# Tuning an antibody against a clostridial ribose 5-phosphate isomerase

The starting design is an antibody Fv that sits on a largely helical surface of ribose 5-phosphate isomerase from Clostridium. All structures and binding changes described here are computer predictions, not laboratory observations.

Target, possibly a single domain of the enzyme: MFIKNDYEKIIEAICAIKGIREEELVKILEDKNCRYLMFFLMKKYNCLDVNRLNEDFYIKNKRIVTYGIKKAEEKLLINRDFRAMYFKTQKIIEQMK

Starting design: VH: EVQLQQSGAELVRAGSSVKMSCKASGYTFTDYPINWVKQRPGQGLEWIGYIFPENGETKYNEKFKGKTTLTVDKSSSTAYMQLRSLTSEDSAVYFCARGGRPLLPYRFRYWGQGTTLTVSS VL: DIQMTQTTSSLSASLGDRVTISCRASQDISKLLNWYQQKPDGTVKLLIYYTYILQSGVPSRFSGSGSGTDYSLTISNLEQEDIATYFCQQYYSYPWTFGGGTKLEIK

Computed backbone of the complex, before any changes:
Amino acid sequence: MFIKNDYEKIIEAICAIKGIREEELVKILEDKNCRYLMFFLMKKYNCLDVNRLNEDFYIKNKRIVTYGIKKAEEKLLINRDFRAMYFKTQKIIEQMK
Amino acid sequence: EVQLQQSGAELVRAGSSVKMSCKASGYTFTDYPINWVKQRPGQGLEWIGYIFPENGETKYNEKFKGKTTLTVDKSSSTAYMQLRSLTSEDSAVYFCARGGRPLLPYRFRYWGQGTTLTVSS
Amino acid sequence: DIQMTQTTSSLSASLGDRVTISCRASQDISKLLNWYQQKPDGTVKLLIYYTYILQSGVPSRFSGSGSGTDYSLTISNLEQEDIATYFCQQYYSYPWTFGGGTKLEIK
């Protein structure tokens, strides 16, 4: 039985919310809010791995990650829809544990 | 540096079995799946299957079930492929290739050099 | 099984040319397609995944495009080191399947 770590659980949870097949996970990058949420949750769950993000998503510039985390933090304060997505995603992640 | 070093060429008789190896280095062996791919002369590539070294779980192309057994030895960071009941159709170059972590087993980023198998009658 | 067809088995071009290699799937594969390069000595490497994303270390003269059933690999400004056979691979469904390959030669 595979044991998935938090990095993988975060990606799967976002895919589930957006109706994305796991094989299509690169589509997360096509939606800014999904991208911001992914980076933020990876920081929150202490599984942010720039090398793995480069391998899995071809994210070369770590400033993209840092910027995305800042944008997620701002949106959590001011954007109702973003907060709803965050809590829904977090609930799914915790149910995978 | 990630490397997959495959065993040397094999010349075997039809009806016998062969076991070839793929030794991994430069990364944590148990974190990534090993895929196996067949290439016959003048033909394309065929995916045989993969194995996850952490727990030995396998996924096979149905075409190769019954022909092929994939195994690993975690202590030597080596993956193995056994082919049984060999025929001339099994003559090919066989590659091992490392996939991505569990969400990305289909991305064959690193390849071994290939093992040539010749089956004689 | 999903059949991947590369109708051009061999292609000749001159240094500096732009070359396009085609790959057709027997059904919609939703961009779930990789490109691989096999050098004449037999060594293989991943060039592109998810139709258009360059693998780390791959020169920017390589690009990919496509959707649905029709996909292509483009090499701009062809160089001597690009002599190779190019394979597409779908990962939409099991078993994962490859095209028959397109051998690229320099005139």

The prefixes H: and L: mark the antibody's heavy and light chains, and unprefixed numbered residues belong to the target. Numbering runs sequentially along each chain.

CDR-H3 lies across the middle of the site. H:Leu103 rests against Glu8, Ile11 and Leu25, H:Arg98 forms a salt bridge with Glu55, and H:Arg107 hydrogen-bonds to the backbone of Glu55 and Asp56. CDR-H2 holds Met1 and Phe2, while the light chain covers Arg21, Glu23, Glu24, Val26, Glu30 and Tyr58. This design is the first running best.

## Trial 1

Problem: Would the H:Arg101 to Phe variant outcompete the running best for the target?

Solution: No, it is predicted to lose badly. The arginine lies against Arg52, so removing a like charge looks sensible. Yet the variant has no reliable modelled placement, leaving no contacts to explain the loss.

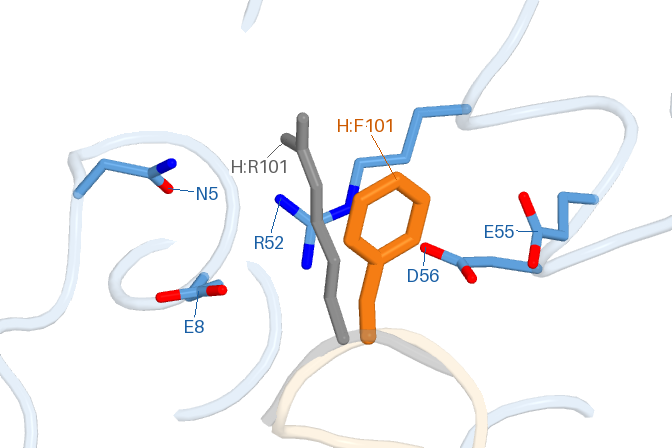
H:Arg101 to Phe near Glu8, Arg52, Glu55 and Asp56, with the old side chain gray, the new one orange and target residues blue. Throughout, dashed lines are the polar contacts of just the one model drawn; the description keeps to bonds found in a majority of the models.

## Trial 2

Problem: Is L:Tyr50 to Trp expected to be affinity-enhancing or affinity-reducing?

Solution: Expected to be reducing. This CDR-L2 tyrosine rests on Val26. The larger indole may not fit there, though the variant's placement is too uncertain to tell.

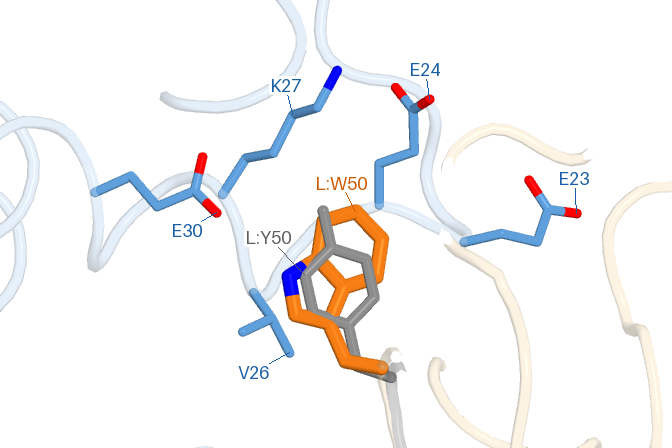
L:Tyr50 to Trp beside Val26, Lys27 and Glu30.

## Trial 3

Problem: Does L:Tyr49 to Pro leave predicted binding better or worse than the running best?

Solution: Better, and the replacement is kept. The framework tyrosine only grazes Val26 and the stretch from Glu55 to Tyr58, whereas proline sits against Tyr58. H:Arg107 also gains packing and a hydrogen bond with Tyr58, suggesting that the smaller residue makes room around that ring. Elsewhere, L:Ser30 gains a hydrogen bond to Lys27 and L:Ile53 leaves Val26.

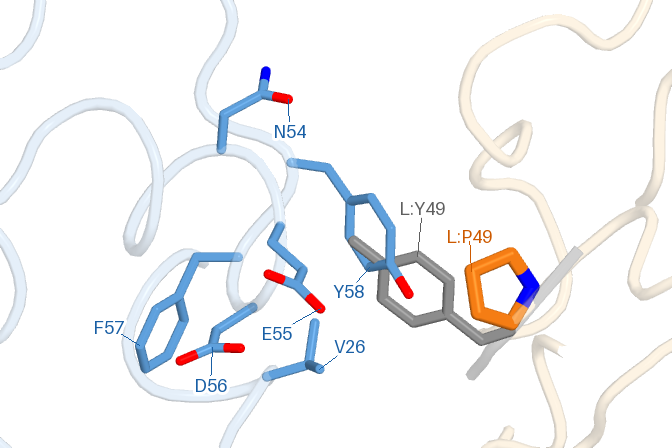
L:Tyr49 to Pro near Val26, Asp56 and Tyr58.

## Trial 4

Problem: Would the L:Leu54 to Trp variant outcompete the running best?

Solution: No, plausibly it would lose. The CDR-L2 leucine only brushes Tyr58. Tryptophan reaches Lys60, but L:Ser30 loses its bond to Lys27. The new peripheral contact may not repay the cost of accommodating a bulky ring.

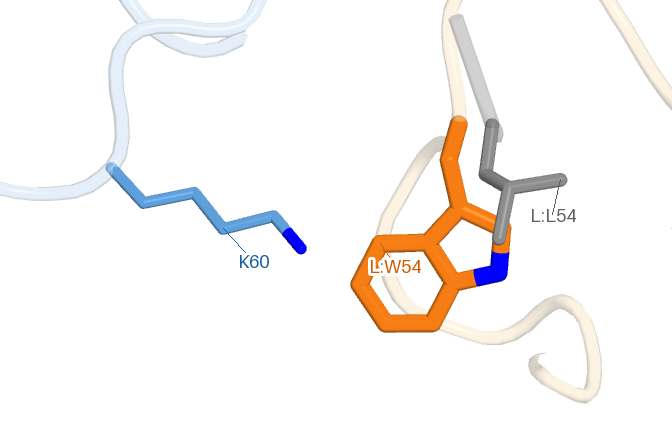
L:Leu54 to Trp beside Lys60.

## Trial 5

Problem: With L:Pro49 in place, is H:Arg101 to Phe expected to enhance or reduce affinity?

Solution: Expected to reduce it. Phenylalanine keeps the contact with Arg52 and adds Glu8, but H:Leu103 lets go of Glu12 and Leu25, and the L:Ser30 bond disappears. The ring may unsettle CDR-H3.

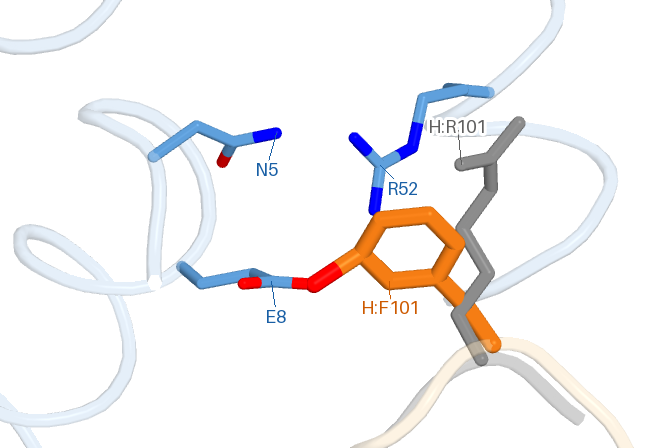
H:Arg101 to Phe with Asn5, Glu8 and Arg52.

## Trial 6

Problem: Do H:Arg101 to Lys and H:Tyr106 to Thr together leave predicted binding better or worse?

Solution: Worse. Lysine sits by Arg52 much as arginine does. Threonine loses both the tyrosine's packing on Glu23 and its hydrogen bond to that residue's backbone. The shorter side chain is a plausible culprit, but neither replacement is tested alone.

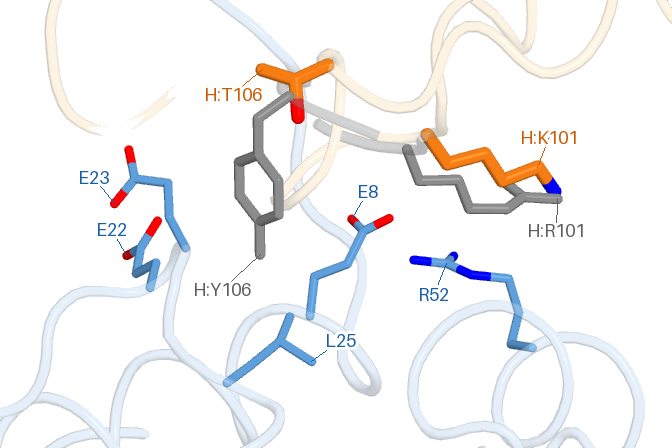
H:Arg101 to Lys and H:Tyr106 to Thr, with Glu23, Leu25 and Arg52.

## Trial 7

Problem: Would a variant with H:Phe52 to Asp and L:Ser56 to Arg outcompete the running best?

Solution: No, it is predicted to lose. Aspartate still touches Phe2 and adds a hydrogen bond to its backbone, while arginine turns a faint contact with Asn54 into a hydrogen bond. However, H:Pro102 comes off Glu8. The polar gains may not offset losing an aromatic partner for Phe2, though the two effects cannot be separated.

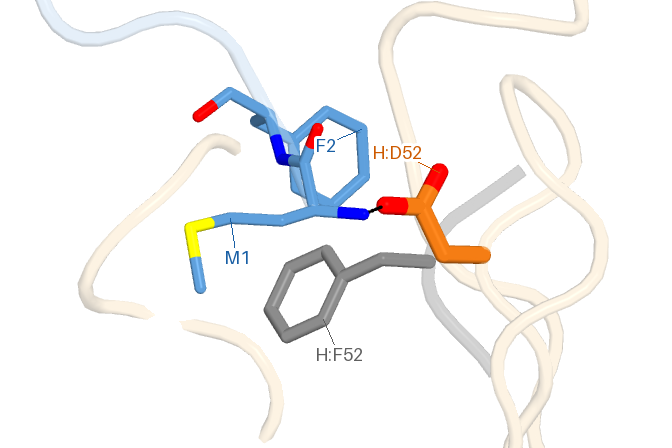
H:Phe52 to Asp beside Met1 and Phe2.

## Trial 8

Problem: Is H:Arg107 to Val expected to enhance or reduce affinity?

Solution: Expected to reduce it. Arginine hydrogen-bonds to the Glu55 and Asp56 backbone and to Tyr58, against which it also lies. Short, nonpolar valine can make none of those bonds and hardly reaches the ring. Contacts with Met1, Glu8 and Lys27 are lost too.

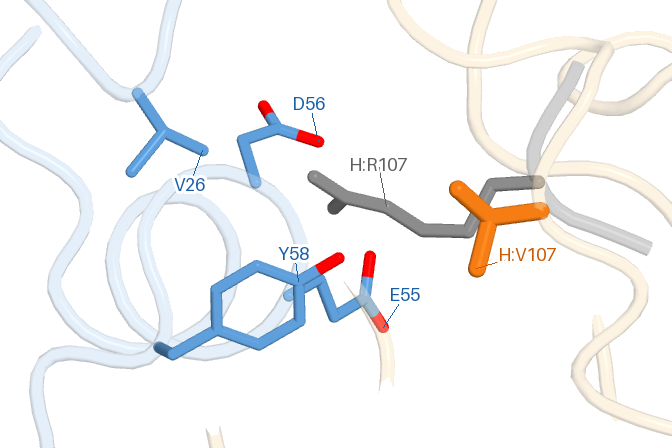
H:Arg107 to Val near Glu55, Asp56 and Tyr58.

## Trial 9

Problem: Does L:Gln55 to Met leave predicted binding better or worse?

Solution: Worse. Both side chains rest against Tyr58, but the antibody shifts on the target and L:Ser30 loses Lys27. A polar amide may suit this CDR-L2 position better, although the local contacts do not show why.

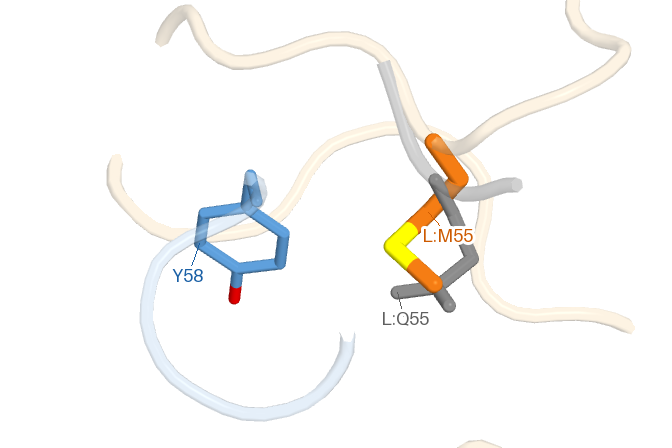
L:Gln55 to Met beside Tyr58.

## Trial 10

Problem: Would a variant with H:Phe52 to Tyr and L:Ile53 to Leu outcompete the running best?

Solution: Yes, plausibly it would, and both replacements are kept. Tyrosine retains Phe2 and also touches Met1. Leucine spans Val26 and Tyr58, where isoleucine now reaches only Tyr58. The L:Ser30 bond to Lys27 is lost, so it seems dispensable. Either replacement could account for the gain.

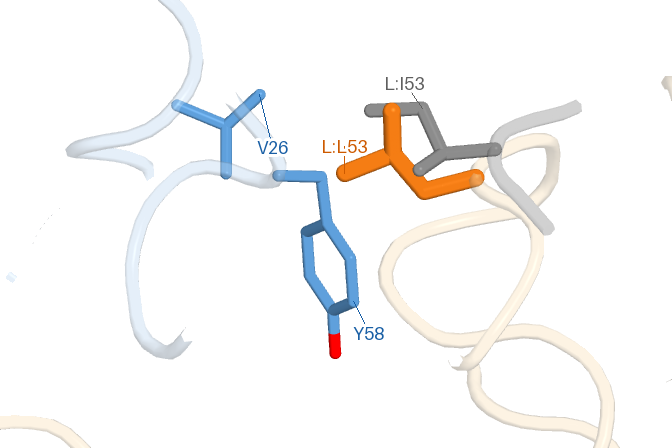
L:Ile53 to Leu with Val26 and Tyr58.

## Trial 11

Problem: Is L:Tyr92 to Trp expected to enhance or reduce affinity?

Solution: Expected to enhance it, so tryptophan stays. Both CDR-L3 residues lie against Arg21 and hydrogen-bond to it through their own backbone. The broader indole probably offers the arginine a better surface for cation–π and nonpolar contact. Meanwhile, L:Ser30 gains a hydrogen bond to Glu24 and H:Leu103 leaves Leu25.

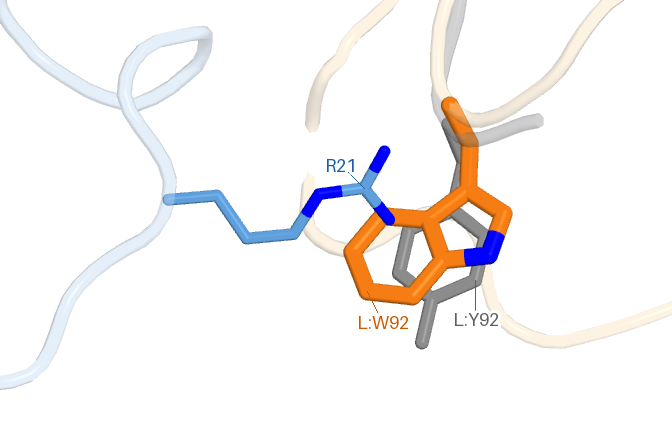
L:Tyr92 to Trp beside Arg21.

## Trial 12

Problem: Does H:Arg107 to Ser leave predicted binding better or worse?

Solution: Much worse. Arginine here bonds to the Asp56 backbone and leans on Tyr58, while the serine variant cannot be placed reliably. Taken with valine, this suggests that the position needs arginine's reach as well as its hydrogen-bond donors.

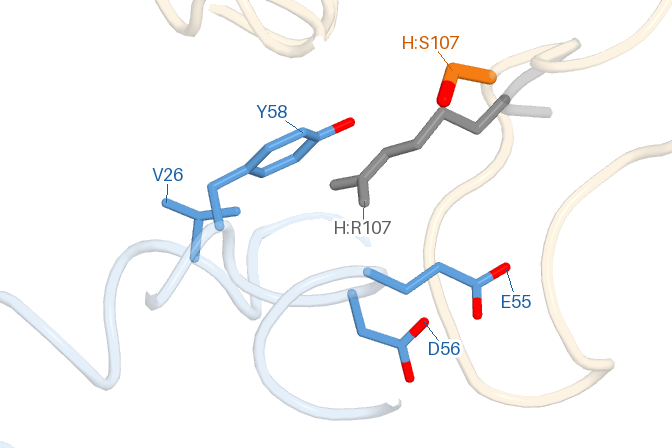
H:Arg107 to Ser, laid onto the earlier design's pose, near Glu55, Asp56 and Tyr58.

## Trial 13

Problem: Would the H:Arg101 to Phe variant outcompete the current running best?

Solution: No, it is predicted to fall far behind. The ring touches Tyr7, Glu8, Arg52 and Asp56, and other contacts form with Glu23, Leu25 and Glu30, although H:Asn55 loses Met1 and H:Leu103 loses Glu12. These changes do not explain so large a drop. Perhaps the surrounding acidic residues favor a positive charge despite Arg52.

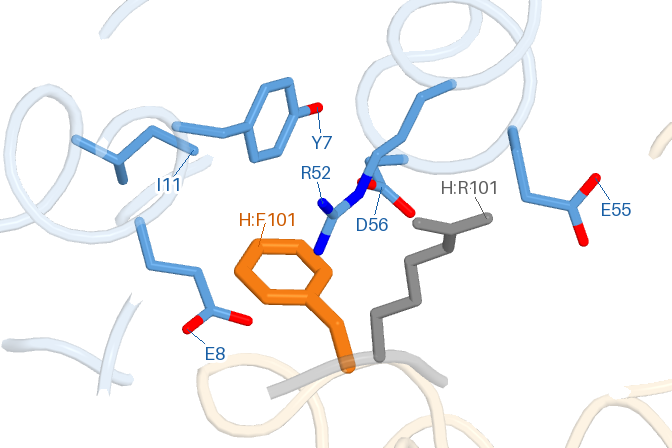
H:Arg101 to Phe among Tyr7, Glu8, Arg52 and Asp56.

## Trial 14

Problem: Are L:Leu54 to Trp and L:Trp92 to Glu together expected to enhance or reduce affinity?

Solution: Expected to reduce it sharply. The new tryptophan again reaches Lys60. Glutamate keeps the backbone bond to Arg21 but trades ring packing for a salt bridge, and L:Ser30 loses Glu24. An exposed ion pair may be worth less than the indole, but L:Trp54 is already unfavorable alone and may share the blame.

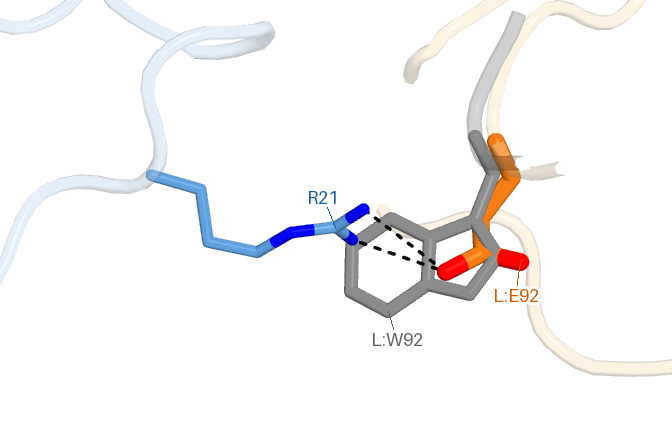
L:Trp92 to Glu beside Arg21.

## Trial 15

Problem: Does H:Asn55 to Gln leave predicted binding better or worse?

Solution: Neither; it looks about equal, and asparagine stays. The longer amide gives up the hydrogen bond to the Met1 backbone and only skims Met1 and Ile3. That CDR-H2 bond apparently contributes little.

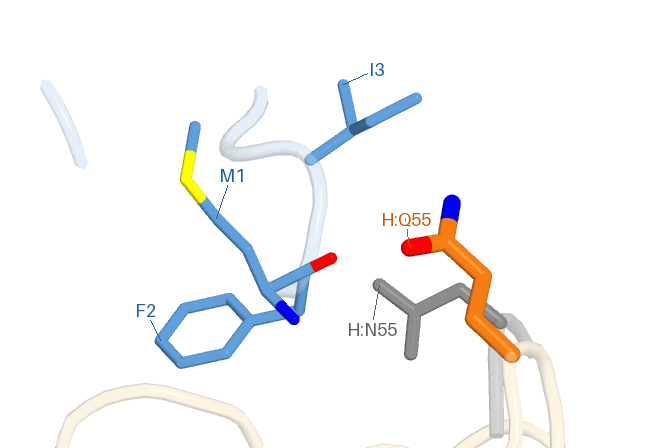
H:Asn55 to Gln near Met1, Phe2 and Ile3.

## Trial 16

Problem: Would the L:Pro49 to Tyr variant outcompete the running best?

Solution: No, it is predicted to lose by a wide margin. The restored tyrosine makes only glancing contact with Phe57 and Tyr58. H:Arg107 and L:Gln55 both come off Tyr58, with the glutamine also losing a hydrogen bond. This supports the idea that proline lets its neighbors close around the ring.

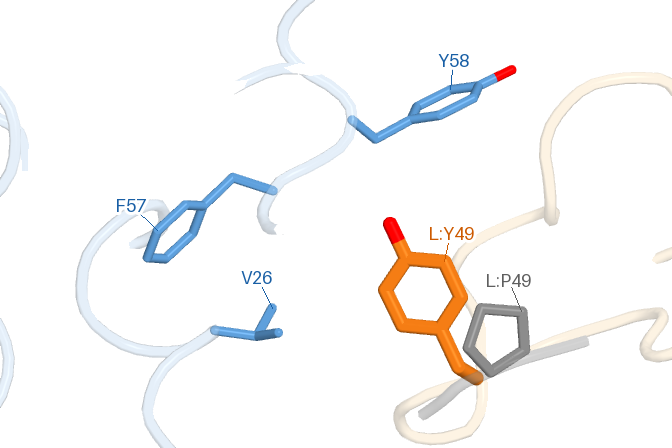
L:Pro49 to Tyr near Val26, Phe57 and Tyr58.

## Trial 17

Problem: Is H:Tyr52 to Phe expected to enhance or reduce affinity?

Solution: Expected to do neither, and tyrosine stays. Both rings rest on Phe2, so the hydroxyl seems unimportant. That points to L:Leu53 as the likelier source of the gain in trial 10.

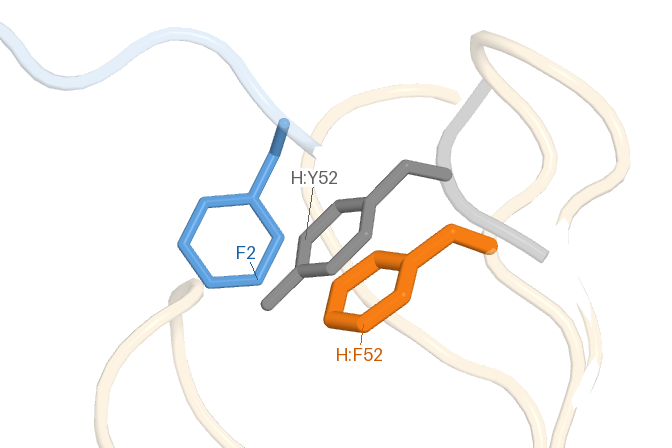
H:Tyr52 to Phe beside Phe2.

## Trial 18

Problem: Do H:Arg101 to Phe and L:Leu54 to Trp together leave predicted binding better or worse?

Solution: Much worse. The arginine's contact with Arg52 and the leucine's slight contacts with Tyr58 and Lys60 give way to a complex too uncertain to interpret. Each replacement is unfavorable alone, and combining them rescues neither.

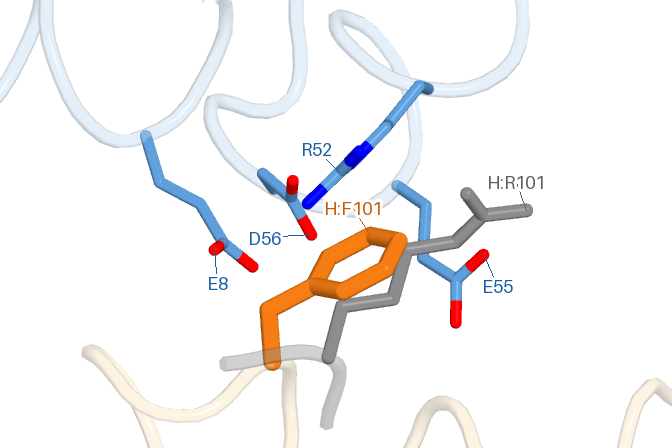
H:Arg101 to Phe near Glu8, Arg52, Glu55 and Asp56.

## What this target wants from a binder

The best design comes from trial 11 and carries L:Tyr49 to Pro, L:Ile53 to Leu, L:Tyr92 to Trp and H:Phe52 to Tyr. It is predicted to bind far better than the start, with moderate confidence in the modelled interface.

Final design: VH: EVQLQQSGAELVRAGSSVKMSCKASGYTFTDYPINWVKQRPGQGLEWIGYIYPENGETKYNEKFKGKTTLTVDKSSSTAYMQLRSLTSEDSAVYFCARGGRPLLPYRFRYWGQGTTLTVSS VL: DIQMTQTTSSLSASLGDRVTISCRASQDISKLLNWYQQKPDGTVKLLIPYTYLLQSGVPSRFSGSGSGTDYSLTISNLEQEDIATYFCQQYWSYPWTFGGGTKLEIK

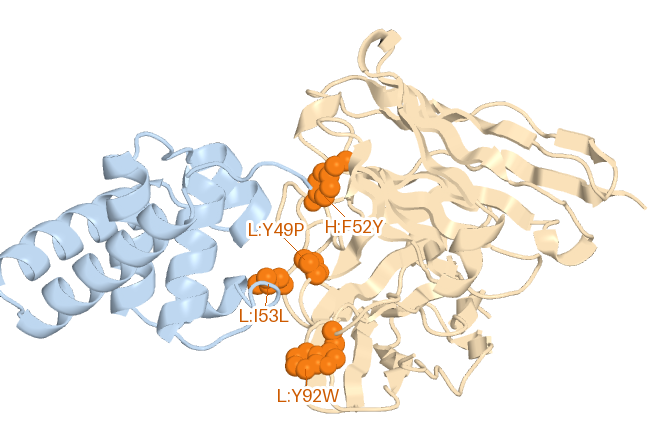
The whole final complex, with the target pale blue, the binder pale orange and side chains that differ from the start as orange spheres.

The predictions favor close packing around Tyr58: a compact proline at L:49, a polar glutamine at L:55, a long arginine at H:107 that also bonds to the Asp56 backbone, and probably leucine at L:53 to reach Val26. They favor tryptophan at L:92 against Arg21, and accept either phenylalanine or tyrosine at H:52 against Phe2. The H:Arg98 salt bridge to Glu55 and the nonpolar run from H:Pro102 to H:Leu104 persist in the final interface, though neither is tested.

The predictions argue against short side chains at H:107, tryptophan at L:50 or L:54, and phenylalanine at H:101, where arginine is preferred despite neighboring Arg52. More tentatively, they disfavor trading the rings at H:52, H:106 or L:92 for small polar or acidic residues, even when a new hydrogen bond or salt bridge appears.